The target was a ferredoxin from the Terrabacteria group.

Target sequence: MTNSPIPASSTSETALQQGVLQQSVDALALTSIQRHVLICADQSIPKCCDKAASLEAWDYLKNRLKELKLDIPTAERPTSIFRTKVHCLRVCQKGPILLVYPDGVWYHSATPSVIERIIQEHLIGGQVVEEYAFLSHPLPDLPQP

Starting antibody Fv, numbered sequentially along each chain: VH: EVKLVESEGGLVQPGSSMKFSCTASGFTFSDYHMAWVRQVPGKGLEWVANIYKSEAFIDYLDSLKSRFIISRDNAKNILYLQMSSLKSEDTATYYCAREGIPFYLDYWGQGTTLTVSS VL: DIVMTQSQKFMSTSVGDRVSVTCKASQNIYQFLAWYQQKPGQSPKALIYSASTRASGVPDRFTGSGSGTDFTLTINNVQSEDLAYFCQQSKSGAWTFGGGTKLEIK

Here is the predicted structure of the unmutated complex.
């Protein structure tokens, strides 16, 4: 009896679970994401800004990306911008705090008007909104062994 | 139909205070940012202040920040502008306006005239 | 502050003409520009936002163009009545208006 594994068929429950996750990957077009925007909102302790204000900023970001069709890939632009509401980015001053990866740009005071500038100037136009940026730190490549 | 109706204007002396109200109808008031804009007769338009729907964000023209207060009552659908220490240069027609997305003034009231004269 | 300049304060035209109203920003405002129409004795009405998008109910004879610093409102088939047109930038929180351009109909 050889000890060679028969991949996949011996893990049919795992393969089914991976099939369910693949449906989510496809539905959200996760492999098309070019940028990921994270915003500090809906905090249980609103140290960086008022909770209602942070939720207003989040709603603006989400709805505006949808209106501009930036949250989905298109035939003309096969990439998308993903957005996530997080309870805390650990920077607890001058909120809402907004972060753009992989660019590594951290924004303070991300009000709806500042978010619109970030969308148009940075996410579409490629120009950081320097007035509200307090850190630009693209994640470095890991060294190869 | 979107309607914005400003309260009656008036003639006041320098140093006086005045409060304008603007009653909104035909839309869900609490879903919109609101603004005040003024126009001196024969001159251009000047943005005065705006207030976001959550009331957490308020911006003023810097020169007016110490004397003007914008506020809103979302339960009553009313926008306010409290003006104090009025000067002759504050003489203008004041418009209540609704902000559209992205950040333009999509509906305006009919305007109300403030005259500040000694 | 961002200065919005409408270099022509008055423009003479006739009903049915095509006219272009210009607006120049003192710095790059991308497409953060709106156009308003004001009739004598009335409040302004929104025509164009985001430089080229018509506001609801605005006829297609009004078109906006440009980006960055130079913007144009084109009015086809000019209608009777003296009308004023104002541009407005919305990039900065201290939103500023142009001085206006008034059409004088012959």
């Amino acid at each position: 009896m050889t000890n060679s594994p028969i991949p996949a068929s011996s893990t049919s429950e795992t393969a089914l679970q991976q099939g369910v996750l693949q449906q989510s990957v496809d539905a959200l077009a996760l492999t098309s994401i070019q940028r990921h925007v994270l915003i500090c909102a809906d905090q249980s302790i609103p140290k960086c800004c008022d909770k209602a204000a942070s939720l207003e900023a989040w709603d603006y970001l989400k709805n505006r990306l949808k209106e501009l069709k930036l949250d989905i890939p298109t035939a003309e632009r096969p990439t998308s911008i993903f957005r996530t509401k997080v309870h805390c980015l650990r920077v607890c001053q001058k909120g809402p705090i907004l972060l753009v990866y992989p660019d590594g740009v951290w924004y303070h005071s991300a009000t709806p008007s500042v978010i619109e500038r970030i969308i148009q100037e940075h996410l579409i136009g490629g120009q950081v909104v320097e007035e509200y940026a307090f850190l630009s730190h693209p994640l470095p490549d890991l060294p190869q062994p | 139909e979107v309607k914005l109706v400003e309260s009656e204007g008036g003639l006041v002396q320098p140093g006086s205070s005045m409060k304008f109200s603007c009653t909104a109808s035909g839309f869900t008031f609490s879903d919109y940012h609101m603004a005040w804009v003024r126009q001196v007769p024969g001159k251009g338009l000047e943005w005065v202040a705006n207030i976001y729907k959550s009331e957490a964000f308020i911006d003023y023209l810097d020169s007016l920040k110490s004397r003007f207060i914008i506020s809103r009552d979302n339960a009553k659908n009313i926008l306010y502008l409290q003006m104090s220490s009025l000067k002759s240069e504050d003489t203008a027609t004041y418009y209540c306006a609704r902000e559209g997305i992205p950040f333009y003034l999509d509906y305006w009231g009919q305007g109300t005239t403030l005259t500040v004269s000694s | 502050d961002i200065v919005m300049t409408q270099s022509q304060k008055f423009m003479s035209t006739s009903v049915g003409d095509r006219v272009s109203v210009t607006c120049k920003a003192s710095q790059n405002i991308y497409q953060f520009l709106a156009w308003y129409q004001q009739k004598p004795g009335q409040s302004p009405k929104a025509l164009i936002y985001s430089a080229s998008t018509r506001a609801s109910g605005v006829p297609d004879r009004f078109t906006g163009s440009g980006s960055g610093t130079d913007f144009t409102l084109t009015i086809n088939n000019v209608q009777s009545e003296d009308l004023a047109y104002f541009c407005q930038q919305s990039k900065s929180g201290a939103w500023t208006f142009g001085g206006g351009t008034k059409l004088e109909i012959k």

Nothing was measured experimentally; all structures and outcomes below are computed predictions.

## Design 1

Carrying heavy-chain Lys53→Phe + Pro102→Trp, the binder was predicted to bind far worse than the starting design. Lys53 in CDR-H2 had packed against target Glu56, and Pro102 in CDR-H3 against target Arg64 and Glu116. The variant could not be placed reliably on the target. Losing a positive charge near Glu56 or crowding the proline's site may have been responsible.

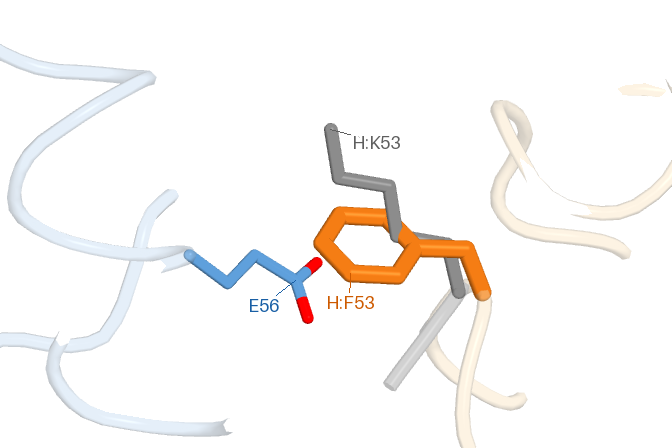
Heavy-chain Lys53→Phe overlaid on the earlier pose beside target Glu56, with the old side chain gray, the new one orange and target residues blue. Each close-up shows one of several predicted models, with close polar atoms joined by dashes; some don't hold up in repeat predictions, and the text doesn't count them.

## Design 2

The heavy-chain Tyr52→Phe + Phe103→Arg variant looked, in the prediction, like a far worse binder than the starting design. Tyr52 in CDR-H2 had contacted target Glu56 and Pro112 and hydrogen-bonded to Ser113. Phe103 in CDR-H3 had rested against target Tyr60, Pro112, Ser113 and Glu116. No dependable binding mode emerged, perhaps because the pair removed a hydrogen-bonding hydroxyl and replaced a well-packed ring with a charged chain.

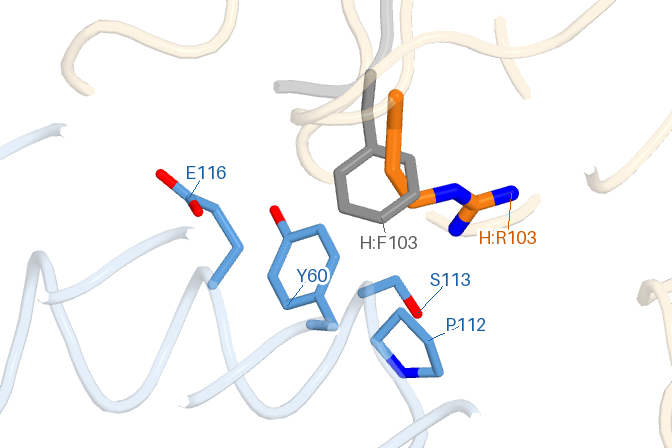
Heavy-chain Phe103→Arg with target Tyr60, Pro112, Ser113 and Glu116.

## Design 3

Under heavy-chain Phe57→His + Phe103→Ile, predicted affinity fell sharply. Phe57 in CDR-H2 had covered target Ala53, Pro96, Thr111 and Pro112, a largely nonpolar patch. The variant's position was uncertain, but histidine is more polar than phenylalanine and isoleucine lacks its flat face, so either could have weakened packing around target Pro112.

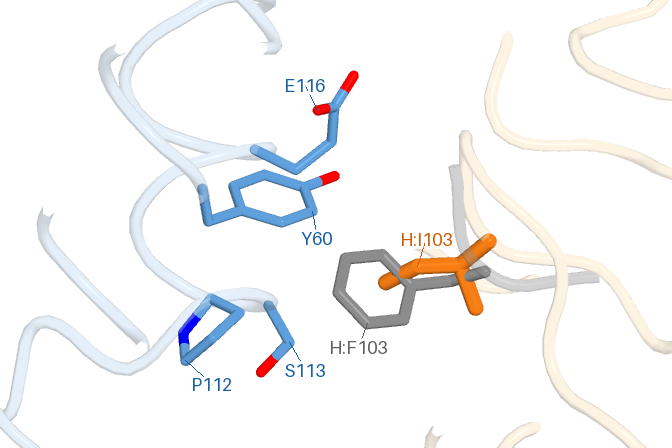
Heavy-chain Phe103→Ile overlaid on the earlier pose, with target Tyr60, Pro112, Ser113 and Glu116.

## Design 4

For heavy-chain Tyr52→Met + Ile101→Asp, computed binding was much lower, and the complex was poorly defined. Ile101 in CDR-H3 had lain against target Tyr60 and Arg64. Aspartate could in principle pair with that arginine but offers little nonpolar surface, while methionine lacks both the ring and the hydroxyl of Tyr52.

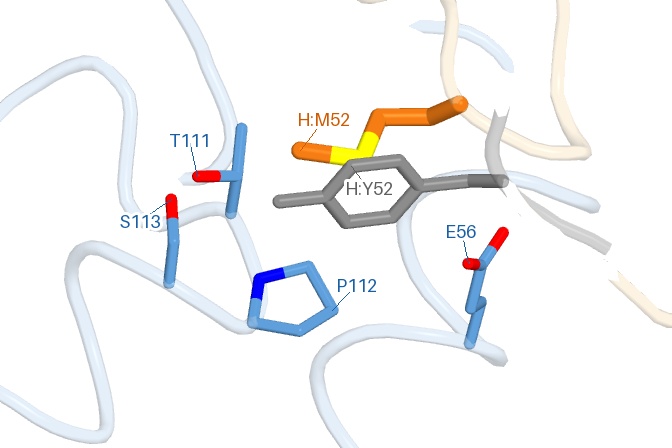
Heavy-chain Tyr52→Met with target Glu56, Thr111, Pro112 and Ser113.

## Design 5

When the binder took on heavy-chain Tyr52→Asp + light-chain Tyr30→Phe, the predicted result was a loss of binding. Asp52 gave up the contacts with target Pro112 and Ser113 and sat near Glu56, where the like charges probably repelled. Heavy-chain His33 also lost its packing on target Pro112, as did heavy-chain Ser54 on Glu56. In CDR-L1, Phe30 still touched target Glu121 and additionally reached Gln127.

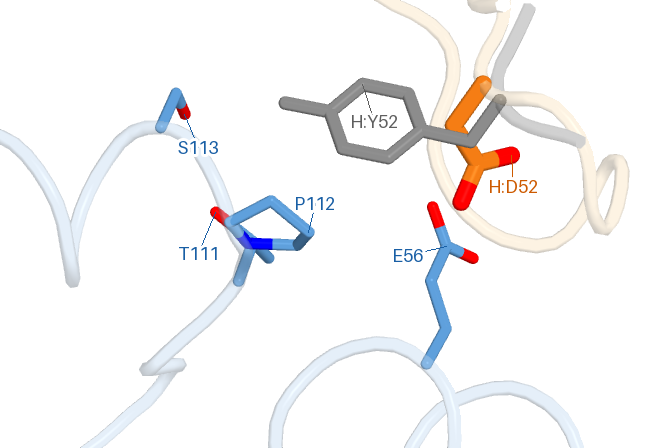
Heavy-chain Tyr52→Asp with target Glu56, Thr111, Pro112 and Ser113.

## Design 6

Carrying heavy-chain Tyr52→Glu + light-chain Phe32→Arg, the binder was expected to bind far worse than the starting design. Phe32 in CDR-L1 had packed against target Glu116, Arg117 and Gln120. No reliable complex was obtained, but each substitution plausibly exchanged ring packing for repulsion, Glu52 with target Glu56 and Arg32 with target Arg117.

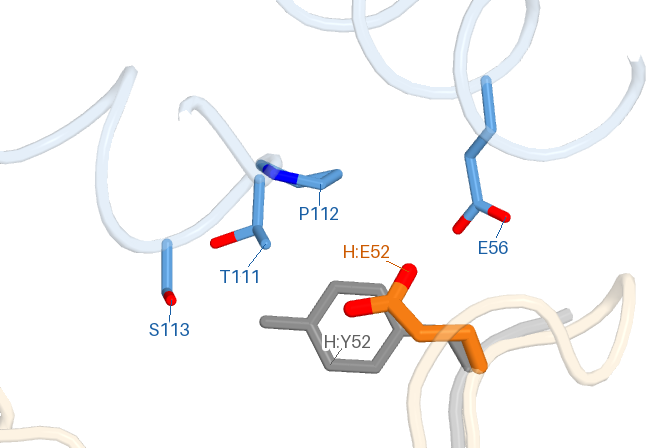
Heavy-chain Tyr52→Glu overlaid on the earlier pose, with target Glu56, Thr111, Pro112 and Ser113.

## Design 7

The heavy-chain Phe103→Tyr + light-chain Lys91→Tyr variant was modelled as a much poorer binder than the starting design. Lys91 in CDR-L3 had touched target Arg117 despite their shared positive charge. Although tyrosine removed that charge, the variant found no well-defined placement. The site around Phe103 may have lacked room for a hydroxyl.

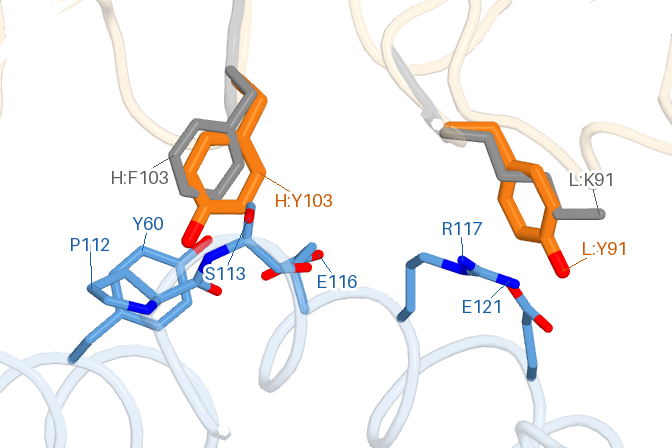
Heavy-chain Phe103→Tyr and light-chain Lys91→Tyr overlaid on the earlier pose, with target Tyr60, Pro112, Ser113, Glu116, Arg117 and Glu121.

## Design 8

Under heavy-chain Phe103→Leu + light-chain Tyr30→Asp, computed affinity dropped steeply, leaving the binding mode unresolved. Leucine is hydrophobic but may not have reproduced the ring's fit between target Tyr60 and Pro112. Asp30 also introduced a negative charge where tyrosine had touched target Glu121.

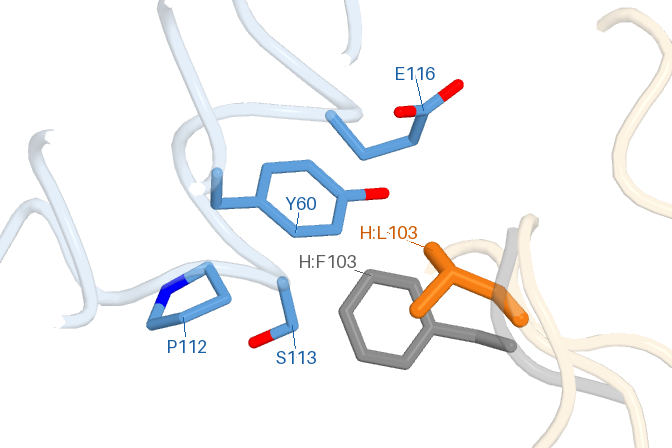
Heavy-chain Phe103→Leu overlaid on the earlier pose, with target Tyr60, Pro112, Ser113 and Glu116.

## Design 9

For heavy-chain His33→Tyr + light-chain Phe32→Tyr, predicted binding was much higher. In CDR-H1, Tyr33 gave up the histidine's hydrogen bond to target Glu56, kept Pro112 and added packing against Tyr60. Light-chain Tyr32 retained target Arg117 and Gln120 but traded Glu116 for Glu121, with which it formed a hydrogen bond.

Elsewhere, heavy-chain Phe57 gained contact with target Glu56 and Ala57, while heavy-chain Ser54 stopped packing on Glu56. Broader aromatic packing and a hydroxyl with a carboxylate partner could both have helped, though neither substitution was tested alone. Both were carried forward in the best design so far.

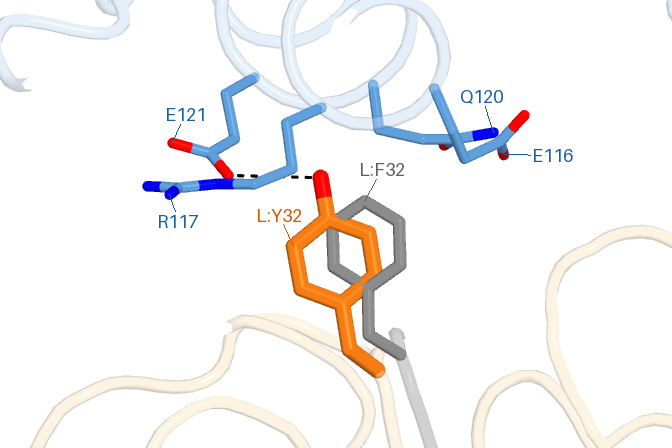
Light-chain Phe32→Tyr with target Glu116, Arg117, Gln120 and Glu121.

## Design 10

Adding heavy-chain Glu99→Ile + light-chain Gly93→Glu brought a predicted improvement in binding. In CDR-L3, Gly93 had made no lasting target contact, whereas Glu93 reached far enough to hydrogen-bond to target Tyr132. Position 99 in CDR-H3 had no consistent target contact before or after, so the contacts left its role unexplained. Heavy-chain Phe57 lost touch with target Ala57. The new hydrogen bond was a plausible source of the gain, and both substitutions were retained in the best design so far.

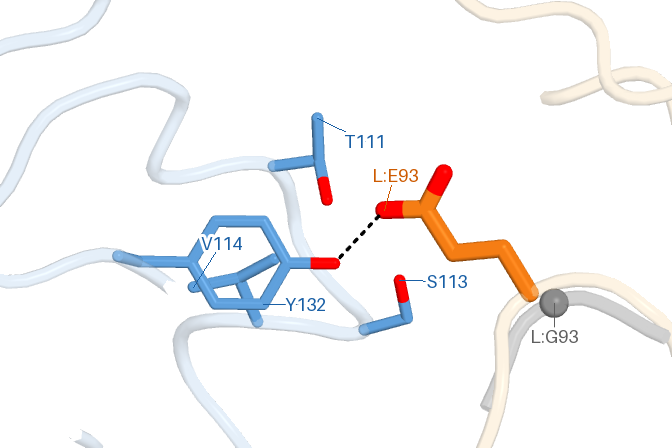
Light-chain Gly93→Glu with target Thr111, Ser113, Val114 and Tyr132.

## Design 11

Carrying heavy-chain Tyr33→Phe + Pro102→Ala, the binder was predicted to bind worse than the best design so far. Phe33 preserved the packing against target Tyr60 and Pro112, but Ala102 only grazed target Arg64 and Glu116. Neighbouring heavy-chain Ile101 exchanged target Tyr60 for Glu67. Proline may have supplied both a close fit and a rigid loop, although the missing hydroxyl at position 33 could also have mattered.

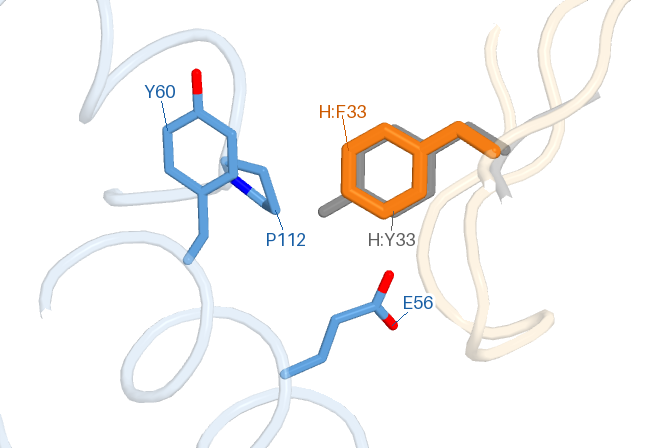
Heavy-chain Tyr33→Phe with target Glu56, Tyr60 and Pro112.

## Design 12

The heavy-chain Tyr52→Trp + Phe57→Leu variant looked like a weaker binder in the model than the best design so far. Trp52 kept target Pro112 but lost Glu56 and the hydrogen bond to Ser113, suggesting that a larger aromatic could not stand in for tyrosine. Leu57 retained target Ala53 and Thr111 but no longer reached Glu56, Pro96 or Pro112.

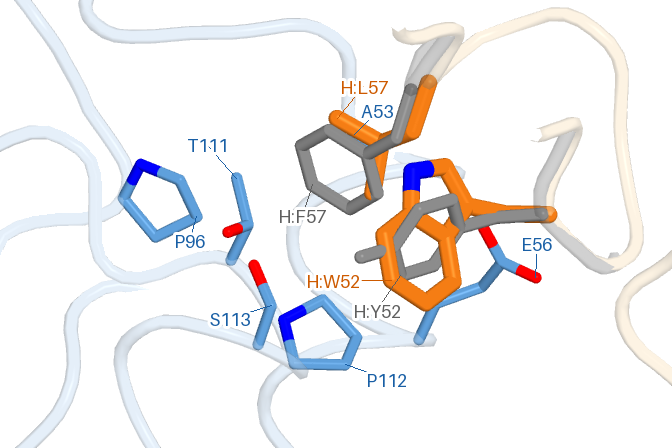
Heavy-chain Phe57→Leu and Tyr52→Trp with target Ala53, Glu56, Pro96, Thr111, Pro112 and Ser113.

## Design 13

Under heavy-chain Ser54→Ile + Phe103→Ile, expected affinity fell far below that of the best design so far. Ser54 in CDR-H2 had hydrogen-bonded to target Glu56, which an isoleucine side chain cannot do. As with every earlier replacement of Phe103, no trustworthy complex resulted, consistent with a site closely matched to phenylalanine.

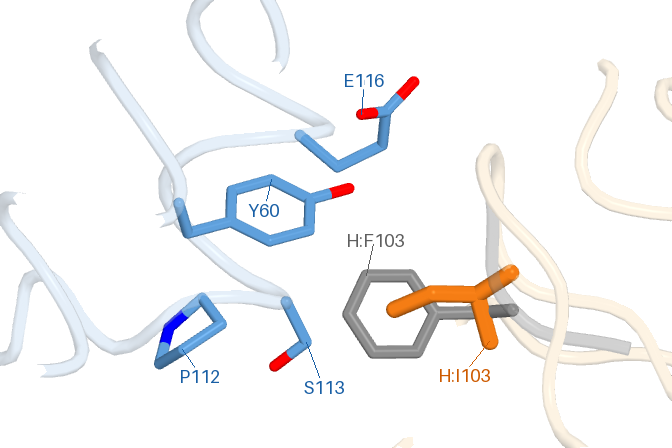
Heavy-chain Phe103→Ile with target Tyr60, Pro112, Ser113 and Glu116.

## Design 14

For heavy-chain Phe57→Tyr + light-chain Lys91→Tyr, computed binding was lower than for the best design so far. Tyr57 added a hydrogen bond to the backbone of target Ala53 but lost Pro96. Tyr91 still packed on target Arg117 and replaced the like-charge pairing with a hydrogen bond. These mostly favorable contacts did not readily explain the decline.

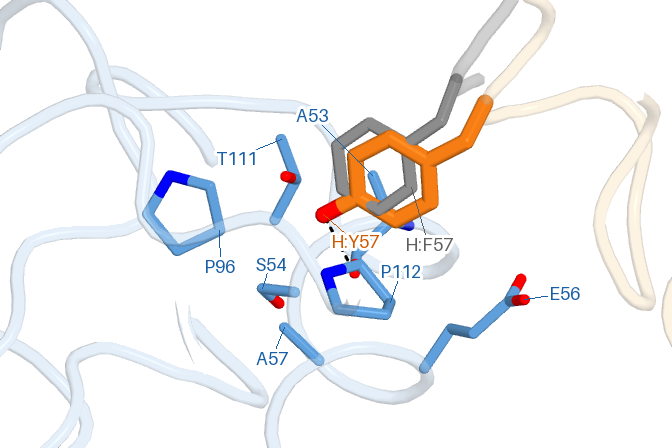
Heavy-chain Phe57→Tyr with target Ala53, Ser54, Glu56, Ala57, Pro96, Thr111 and Pro112.

## Design 15

With heavy-chain Tyr52→Glu + Phe57→Val, the predicted result was a large loss of binding relative to the best design so far. Glu52 still touched target Pro112 but lost the Ser113 hydrogen bond and brought negative charge near Glu56. The small Val57 reached only target Ala53. Heavy-chain Ala56 gained target Ala52, but heavy-chain Tyr33 lost target Tyr60 and light-chain Glu93 lost its bond to target Tyr132, suggesting a disturbance well beyond CDR-H2.

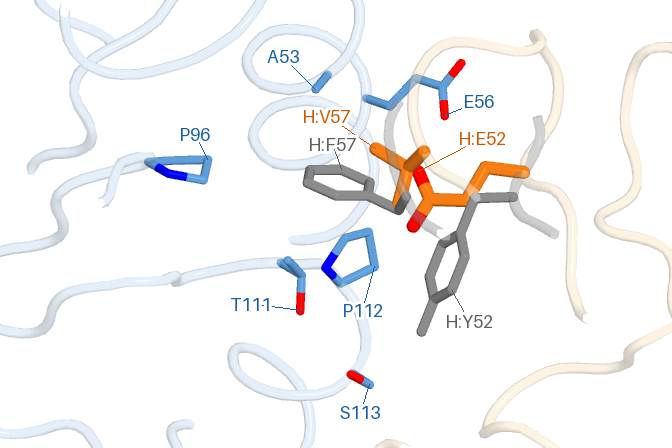
Heavy-chain Phe57→Val and Tyr52→Glu with target Ala53, Glu56, Pro96, Thr111, Pro112 and Ser113.

## Final design and target preferences

Design 10 was the best overall, combining heavy-chain His33→Tyr + Glu99→Ile with light-chain Phe32→Tyr + Gly93→Glu. Its interface was modelled with confidence, and it was predicted to bind far better than the starting design.

Final sequence: VH: EVKLVESEGGLVQPGSSMKFSCTASGFTFSDYYMAWVRQVPGKGLEWVANIYKSEAFIDYLDSLKSRFIISRDNAKNILYLQMSSLKSEDTATYYCARIGIPFYLDYWGQGTTLTVSS VL: DIVMTQSQKFMSTSVGDRVSVTCKASQNIYQYLAWYQQKPGQSPKALIYSASTRASGVPDRFTGSGSGTDFTLTINNVQSEDLAYFCQQSKSEAWTFGGGTKLEIK

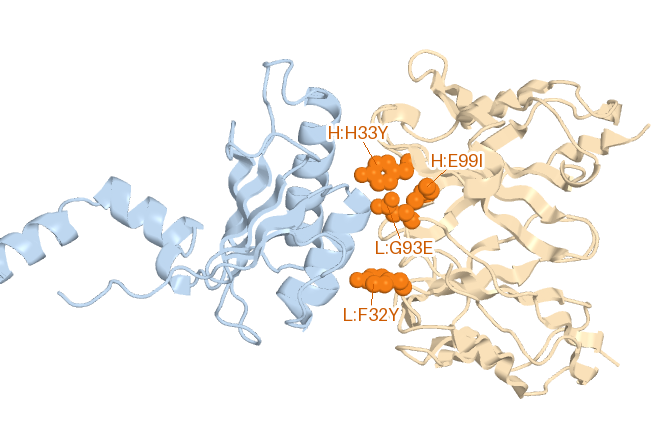
The final complex, with the target pale blue, the binder pale orange and side chains that differ from the start as orange spheres.

The predictions favored an aromatic cluster around target Pro112 and Tyr60: heavy-chain Tyr33, Tyr52, Phe57 and Phe103, with Tyr52 also hydrogen-bonding to target Ser113. Beside it, nonpolar heavy-chain Ile101 and Pro102 packed against target Arg64, while heavy-chain Lys53 and Ser54 offered polar partners to target Glu56. On the light chain, they favored side chains able to hydrogen-bond to the target: Tyr32 to Glu121, Glu93 to Tyr132, Gln31 to Gln120 and Tyr30 to Gln127.

Because substitutions always came in pairs, single-position preferences remained inferences. The predictions argued against replacing heavy-chain Tyr52, Phe57, Pro102 or Phe103, even with similar residues, and against placing acidic side chains near target Glu56 or Glu121. Neither design that removed the like charge at light-chain Lys91 was favored.